# Tuning an antibody Fv against a lipoyl-binding domain-containing protein

The target is a lipoyl-binding domain-containing protein from Actinomycetes.

Target sequence: MVEVLFPMMTGDPQDQGVLTLWLVPDGDAVRPYQVLAEVTIDKFDAEINAPAAGVLTWHVQEGDEVAQGAVIATIA

Starting Fv, with heavy (HC) and light (LC) chains each numbered sequentially: VH: QVQLVESGGGVVQPGRSLRLSCAASGFTFSSYYMHWVRQAPGKGLEWVAVIDDDGSLTYYTDSVKGRFTISRDNSKNTLYLQMNTLRAEDTAVYYCAREGYDDDSGYPYGMDVWGKGTTVTVSS VL: DIQMTQSPSSLSASVGDRVTITCRASQSVGSFLNWYQQKPGKAPKLLIYAASSLQSGVPSRFSGSGSGTDFTLTISSLQPEDFATYYCQQDYQIPLTFGGGTKVEIK

Every structure here, and every gain, loss or tie in binding, is computed rather than measured.

## Trial 1: LC Asp91→Asn

LC Asp91 only grazes target Tyr33 and Pro51. With the swap, the binder is predicted to bind better, and it becomes the incumbent. Asn makes the same faint contacts, so these do not explain the gain. Possibly a neutral amide is easier to bury here than a charge.

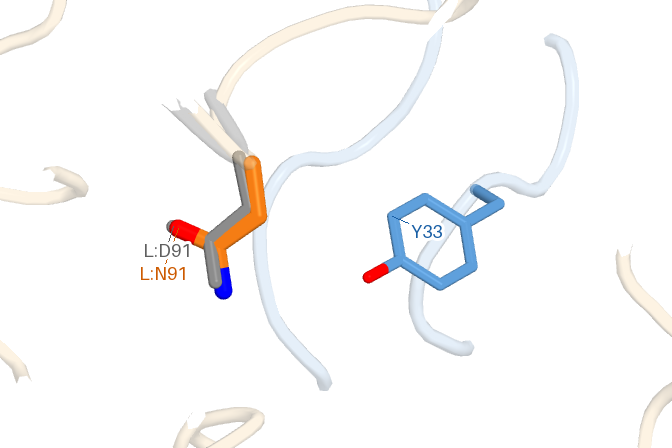
LC Asp91→Asn beside target Tyr33, with the old side chain gray, the new one orange and target residues blue. Dashes in these pictures mark polar contacts in a single prediction; the text goes by what most predictions agree on, which may be fewer bonds.

## Trial 2: HC Tyr107→Ala, LC Gln27→Val, LC Phe32→Trp

HC Tyr107 rests on target Val2, LC Gln27 hydrogen-bonds to the backbone of target Met8, and LC Phe32 covers target Val2, Pro51 and Ala52. Together the swaps seem to diminish predicted affinity sharply. Ala loses Val2 and Val loses the hydrogen bond, while Trp gives up Ala52 but bonds to the Pro51 backbone. The losses probably outweigh that new bond, though no single swap can be blamed.

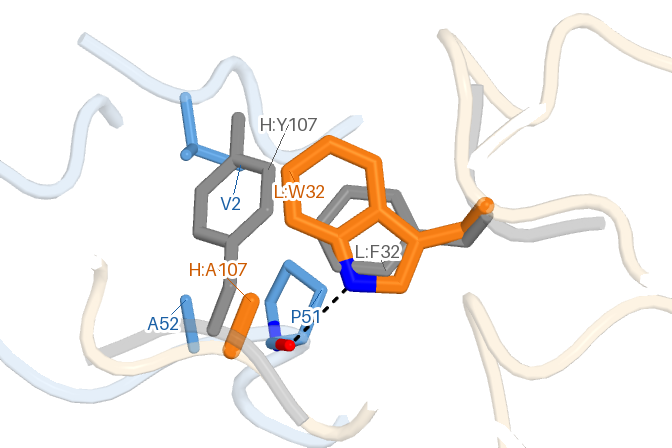
LC Phe32→Trp and HC Tyr107→Ala with target Val2, Pro51 and Ala52.

## Trial 3: HC Leu57→Arg, HC Tyr107→Phe, LC Tyr92→Trp

HC Leu57 touches target Gln34, and HC Tyr107 target Val2. LC Tyr92 lies against target Pro51 and hydrogen-bonds to the target backbone at Glu3 and Leu5. Introducing the swaps lowers computed affinity. Arg keeps Gln34, Phe has no lasting contact, and HC Asp52 loses its salt bridge to target Arg31. Trp gains target Val2 and a backbone bond to target Asn49, but drops Tyr's bonds to Glu3 and Leu5, a plausible cost.

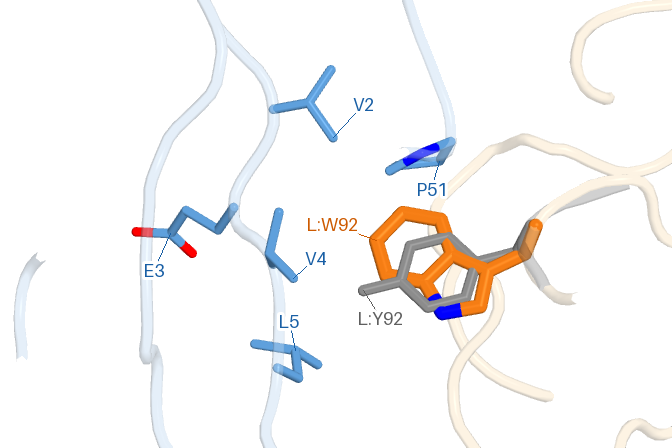
LC Tyr92→Trp with target Val2 through Leu5 and Pro51.

## Trial 4: HC Ser105→Tyr

HC Ser105 brushes target Ala53. The predicted verdict on this variant is neutral, so the incumbent stays. Tyr finds no stable partner, suggesting that this position lies at the fringe of the interface.

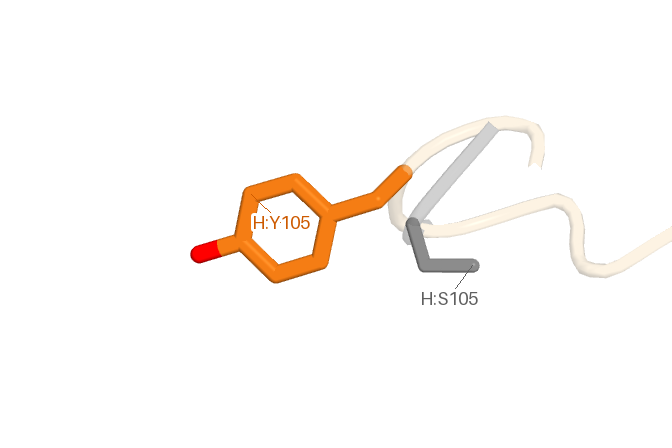
HC Ser105→Tyr, with no target residue near enough to draw.

## Trial 5: HC Asp52→Ser

HC Asp52 forms a salt bridge with target Arg31. The swap seems to help modelled binding and is carried forward. Ser hardly reaches Arg31, but HC Asp54 now forms a bridge to it. Aspartates at HC 52, 53 and 54 may have crowded too much charge together, so that removing one lets a neighbor pair more favorably.

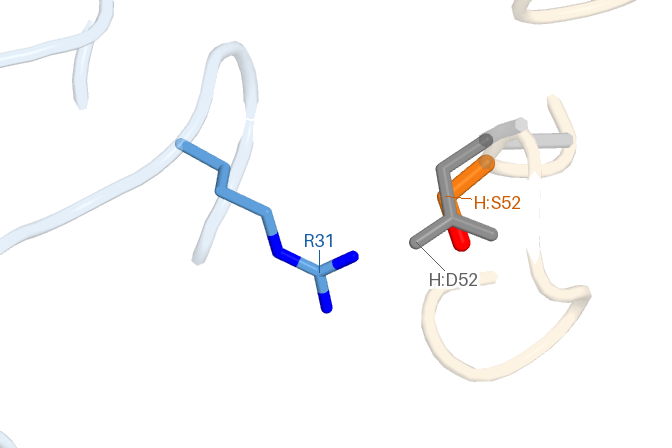
HC Asp52→Ser beside target Arg31.

## Trial 6: HC Gly100→Asn, HC Pro108→Leu, HC Tyr109→Leu

HC Pro108 sits against target Pro32 and Ala52, while HC Gly100 and Tyr109 make no consistent target contact. The binder bearing these swaps is predicted to engage the target more tightly than the incumbent, and replaces it.

HC Leu108 covers target Pro32 and Tyr33; the other two positions still lack steady partners. LC Gln27 gains target Pro7. LC Gln93 now packs against target Asn49 and bonds to its backbone, while LC Tyr92 and Ile94 lose their backbone bonds to that residue. Leucine's nonpolar fit may help, but the swaps are not tested separately.

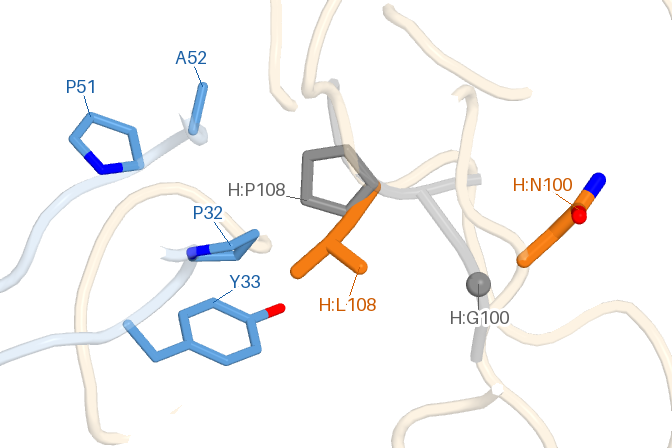
HC Pro108→Leu and HC Gly100→Asn with target Pro32, Tyr33, Pro51 and Ala52.

## Trial 7: HC Tyr33→Pro

HC Tyr33 presses on target Pro32 and Tyr33 and hydrogen-bonds to the Pro32 backbone. With proline there, the binder ends up with weaker predicted binding. Pro only skims target Tyr33, and LC Leu96 loses contact with that ring, although HC Leu57 gains it. Losing both aromatic surface and a hydroxyl is the likely cause.

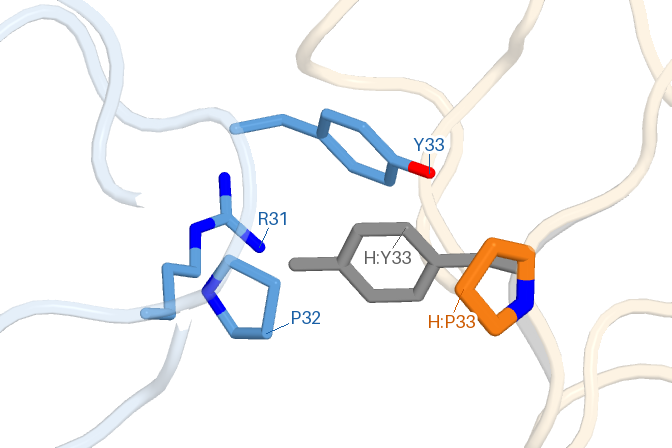
HC Tyr33→Pro with target Arg31, Pro32 and Tyr33.

## Trial 8: LC Asn91→Asp

LC Asn91 lightly touches target Tyr33 and Pro51. Restoring Asp seems to diminish predicted affinity. Its own contacts are unchanged, but the hydrogen bonding to target Asn49 shifts from LC Gln93 back to LC Tyr92 and Ile94. Asn is now preferred in two backgrounds, which supports the idea that negative charge is costly here.

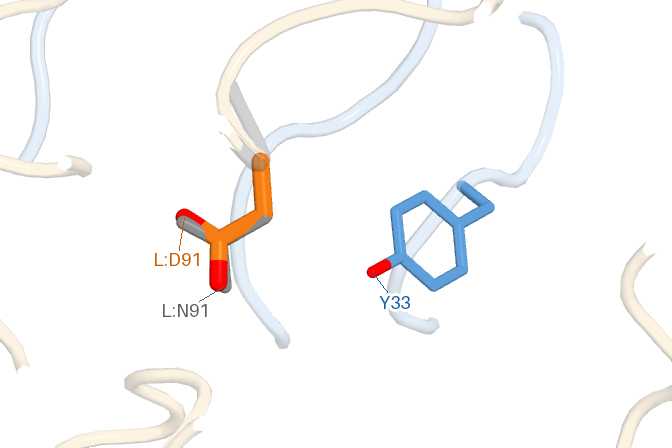
LC Asn91→Asp beside target Tyr33.

## Trial 9: HC Ser105→Glu, HC Leu108→Pro, LC Asn91→Asp

HC Leu108 covers target Pro32 and Tyr33, while HC Ser105 and LC Asn91 make only glancing contacts. Introducing the swaps lowers expected affinity. Glu finds no steady partner, Pro keeps only Tyr33, and LC Gln93 lets go of target Asn49. LC Asp91 is unfavorable alone, so the other swaps' effects remain uncertain.

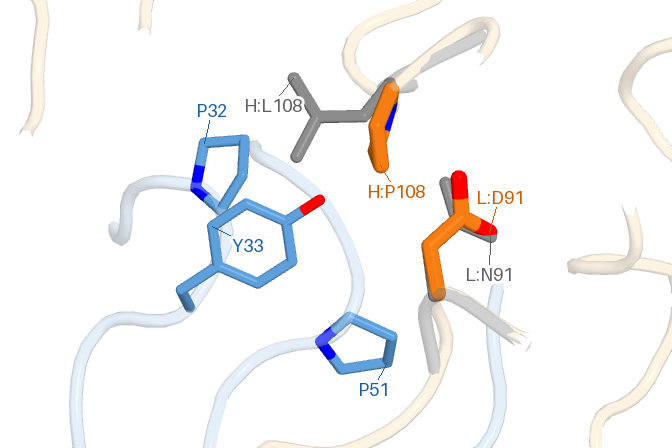
HC Leu108→Pro and LC Asn91→Asp with target Pro32, Tyr33 and Pro51.

## Trial 10: HC Ser105→Thr, LC Ser28→Asn, LC Tyr92→Lys

HC Ser105 grazes target Ala53 and LC Ser28 target Leu5, while LC Tyr92 bonds to the target backbone at Glu3 and Leu5. The computed verdict is strongly detrimental. Thr changes little and Asn settles against Leu5. Lys keeps Glu3 and target Pro51 but loses the Leu5 bond, and LC Gln93 leaves target Asn49. A flexible lysine may substitute poorly for a rigid ring, though it is not tested alone.

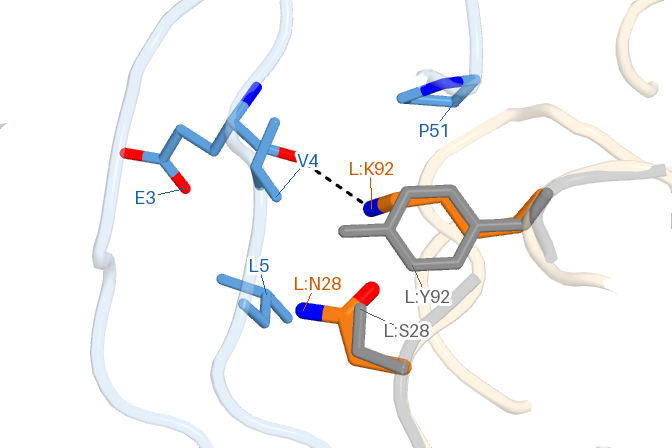
LC Tyr92→Lys and LC Ser28→Asn with target Glu3, Val4, Leu5 and Pro51.

## Trial 11: LC Ile94→Phe

LC Ile94 nestles against target Tyr33 and Asn49. This swap seems to hurt modelled binding badly. Phe touches the same residues, but HC Tyr59 now engages Asn49 in place of LC Gln93, and LC Gln27 loses target Pro7. The ring is probably too bulky to fit without shifting its neighbors.

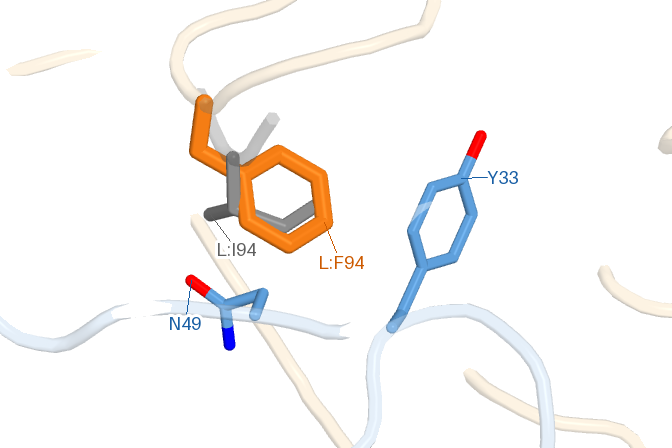
LC Ile94→Phe with target Tyr33 and Asn49.

## Trial 12: HC Ser56→Tyr

HC Ser56 hydrogen-bonds to target Arg31. The binder bearing Tyr is predicted to hold the target about as tightly as the incumbent, which stays. Tyr makes no persistent contact, so the lost bond appears dispensable, perhaps because nearby aspartates already satisfy Arg31.

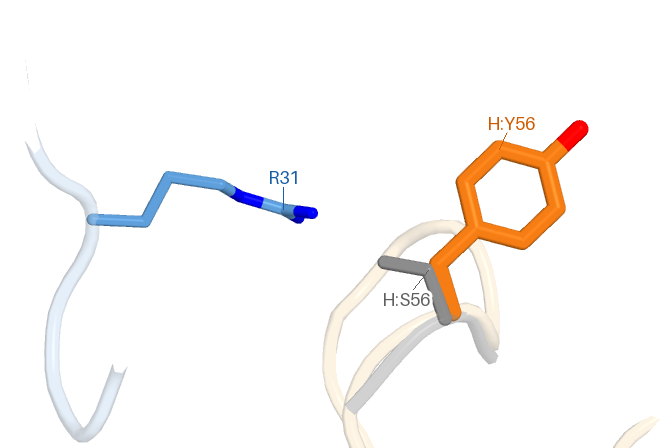
HC Ser56→Tyr beside target Arg31.

## Trial 13: HC Tyr101→Val, LC Phe32→Glu, LC Tyr92→Phe

HC Tyr101 touches target Pro32, LC Phe32 covers target Val2, Pro51 and Ala52, and LC Tyr92 bonds to the target backbone at Glu3 and Leu5. With these swaps, predicted binding ends up far worse. Val keeps Pro32, but Glu retains only Pro51, and Phe lies against Leu5 and Pro51 without either hydrogen bond. Charge on a nonpolar patch and the missing hydroxyl could both contribute.

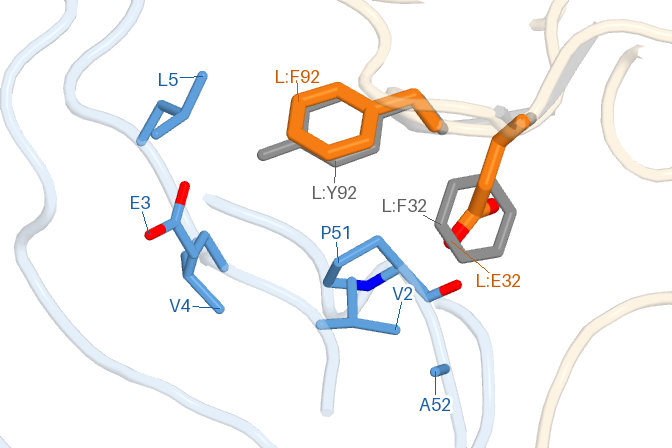
LC Tyr92→Phe and LC Phe32→Glu with target Val2 through Leu5, Pro51 and Ala52.

## Trial 14: LC Leu96→Met

LC Leu96 leans on target Tyr33. The swap seems to diminish computed affinity. Met keeps that contact, though LC Gln27 and Gln93 lose their packing against target Pro7 and Asn49, respectively. The local contacts offer no clear explanation; branched leucine may simply fit more snugly.

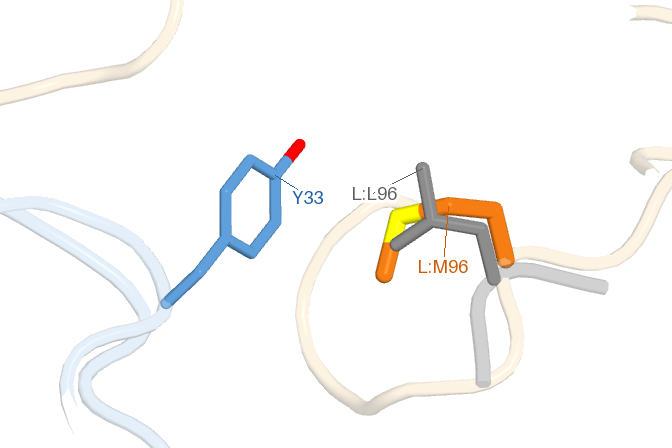
LC Leu96→Met beside target Tyr33.

## Trial 15: HC Tyr107→Glu, HC Leu108→Phe, LC Leu96→Phe

HC Tyr107 covers target Val2 and Ala52. Both leucines touch target Tyr33, and HC Leu108 also meets target Pro32. Introducing the swaps greatly lowers predicted affinity. Glu scarcely reaches Tyr's former partners. Both Phe rings keep the leucines' contacts, but HC Leu57 and Tyr59 lose their packing along target Tyr33, Gln34 and Val35. Crowding and misplaced charge are both plausible causes.

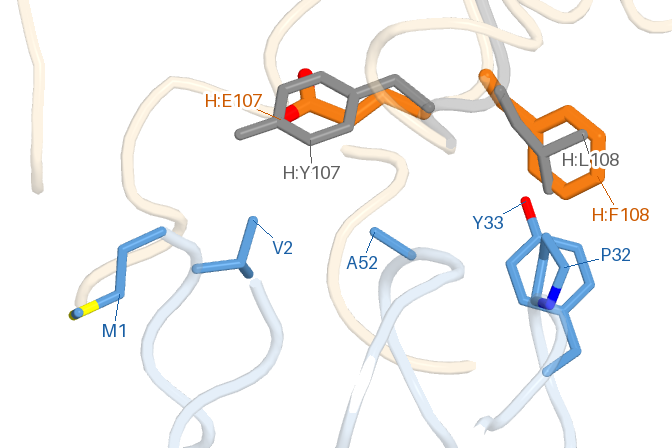
HC Leu108→Phe and HC Tyr107→Glu with target Met1, Val2, Pro32, Tyr33 and Ala52.

## The final design

The best design comes from trial 6 and carries LC Asp91→Asn with HC Asp52→Ser, Gly100→Asn, Pro108→Leu and Tyr109→Leu. It is predicted to bind far better than the start, with a confidently modelled interface.

Final sequence: VH: QVQLVESGGGVVQPGRSLRLSCAASGFTFSSYYMHWVRQAPGKGLEWVAVISDDGSLTYYTDSVKGRFTISRDNSKNTLYLQMNTLRAEDTAVYYCARENYDDDSGYLLGMDVWGKGTTVTVSS VL: DIQMTQSPSSLSASVGDRVTITCRASQSVGSFLNWYQQKPGKAPKLLIYAASSLQSGVPSRFSGSGSGTDFTLTISSLQPEDFATYYCQQNYQIPLTFGGGTKVEIK

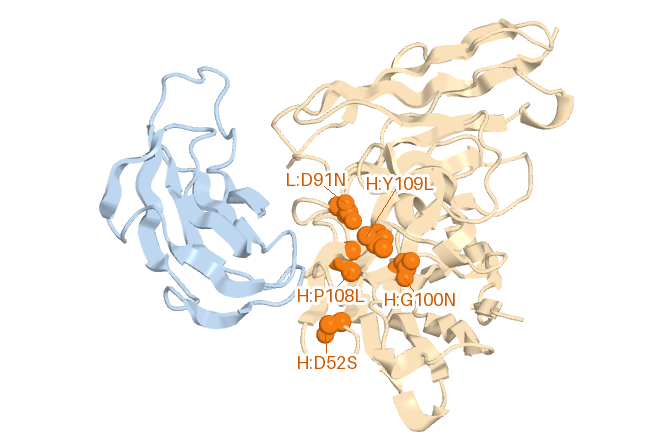
The final complex, with the target pale blue, the binder pale orange and side chains that differ from the start as orange spheres.

## What this target wants

Around target Pro32 and Tyr33, the predictions favor close packing without excess bulk: Tyr at HC 33, Ile at LC 94 and Leu at LC 96, with neutral Asn at LC 91. Leu at HC 108 also suits this patch, though its support comes from combined swaps. At target Arg31, they favor salt bridges from HC Asp53 and Asp54, with Ser at HC 52.

Combined swaps also suggest keeping HC Tyr107 and LC Phe32 over the nonpolar patch of target Val2, Pro51 and Ala52, and LC Tyr92 for its bonds to the target backbone at Glu3 and Leu5.

The predictions argue against Asp at LC 91, Pro at HC 33, Phe at LC 94, Met at LC 96 and, less certainly, acidic residues facing the nonpolar patch. Adding Tyr at HC 56 or 105 brings no predicted benefit.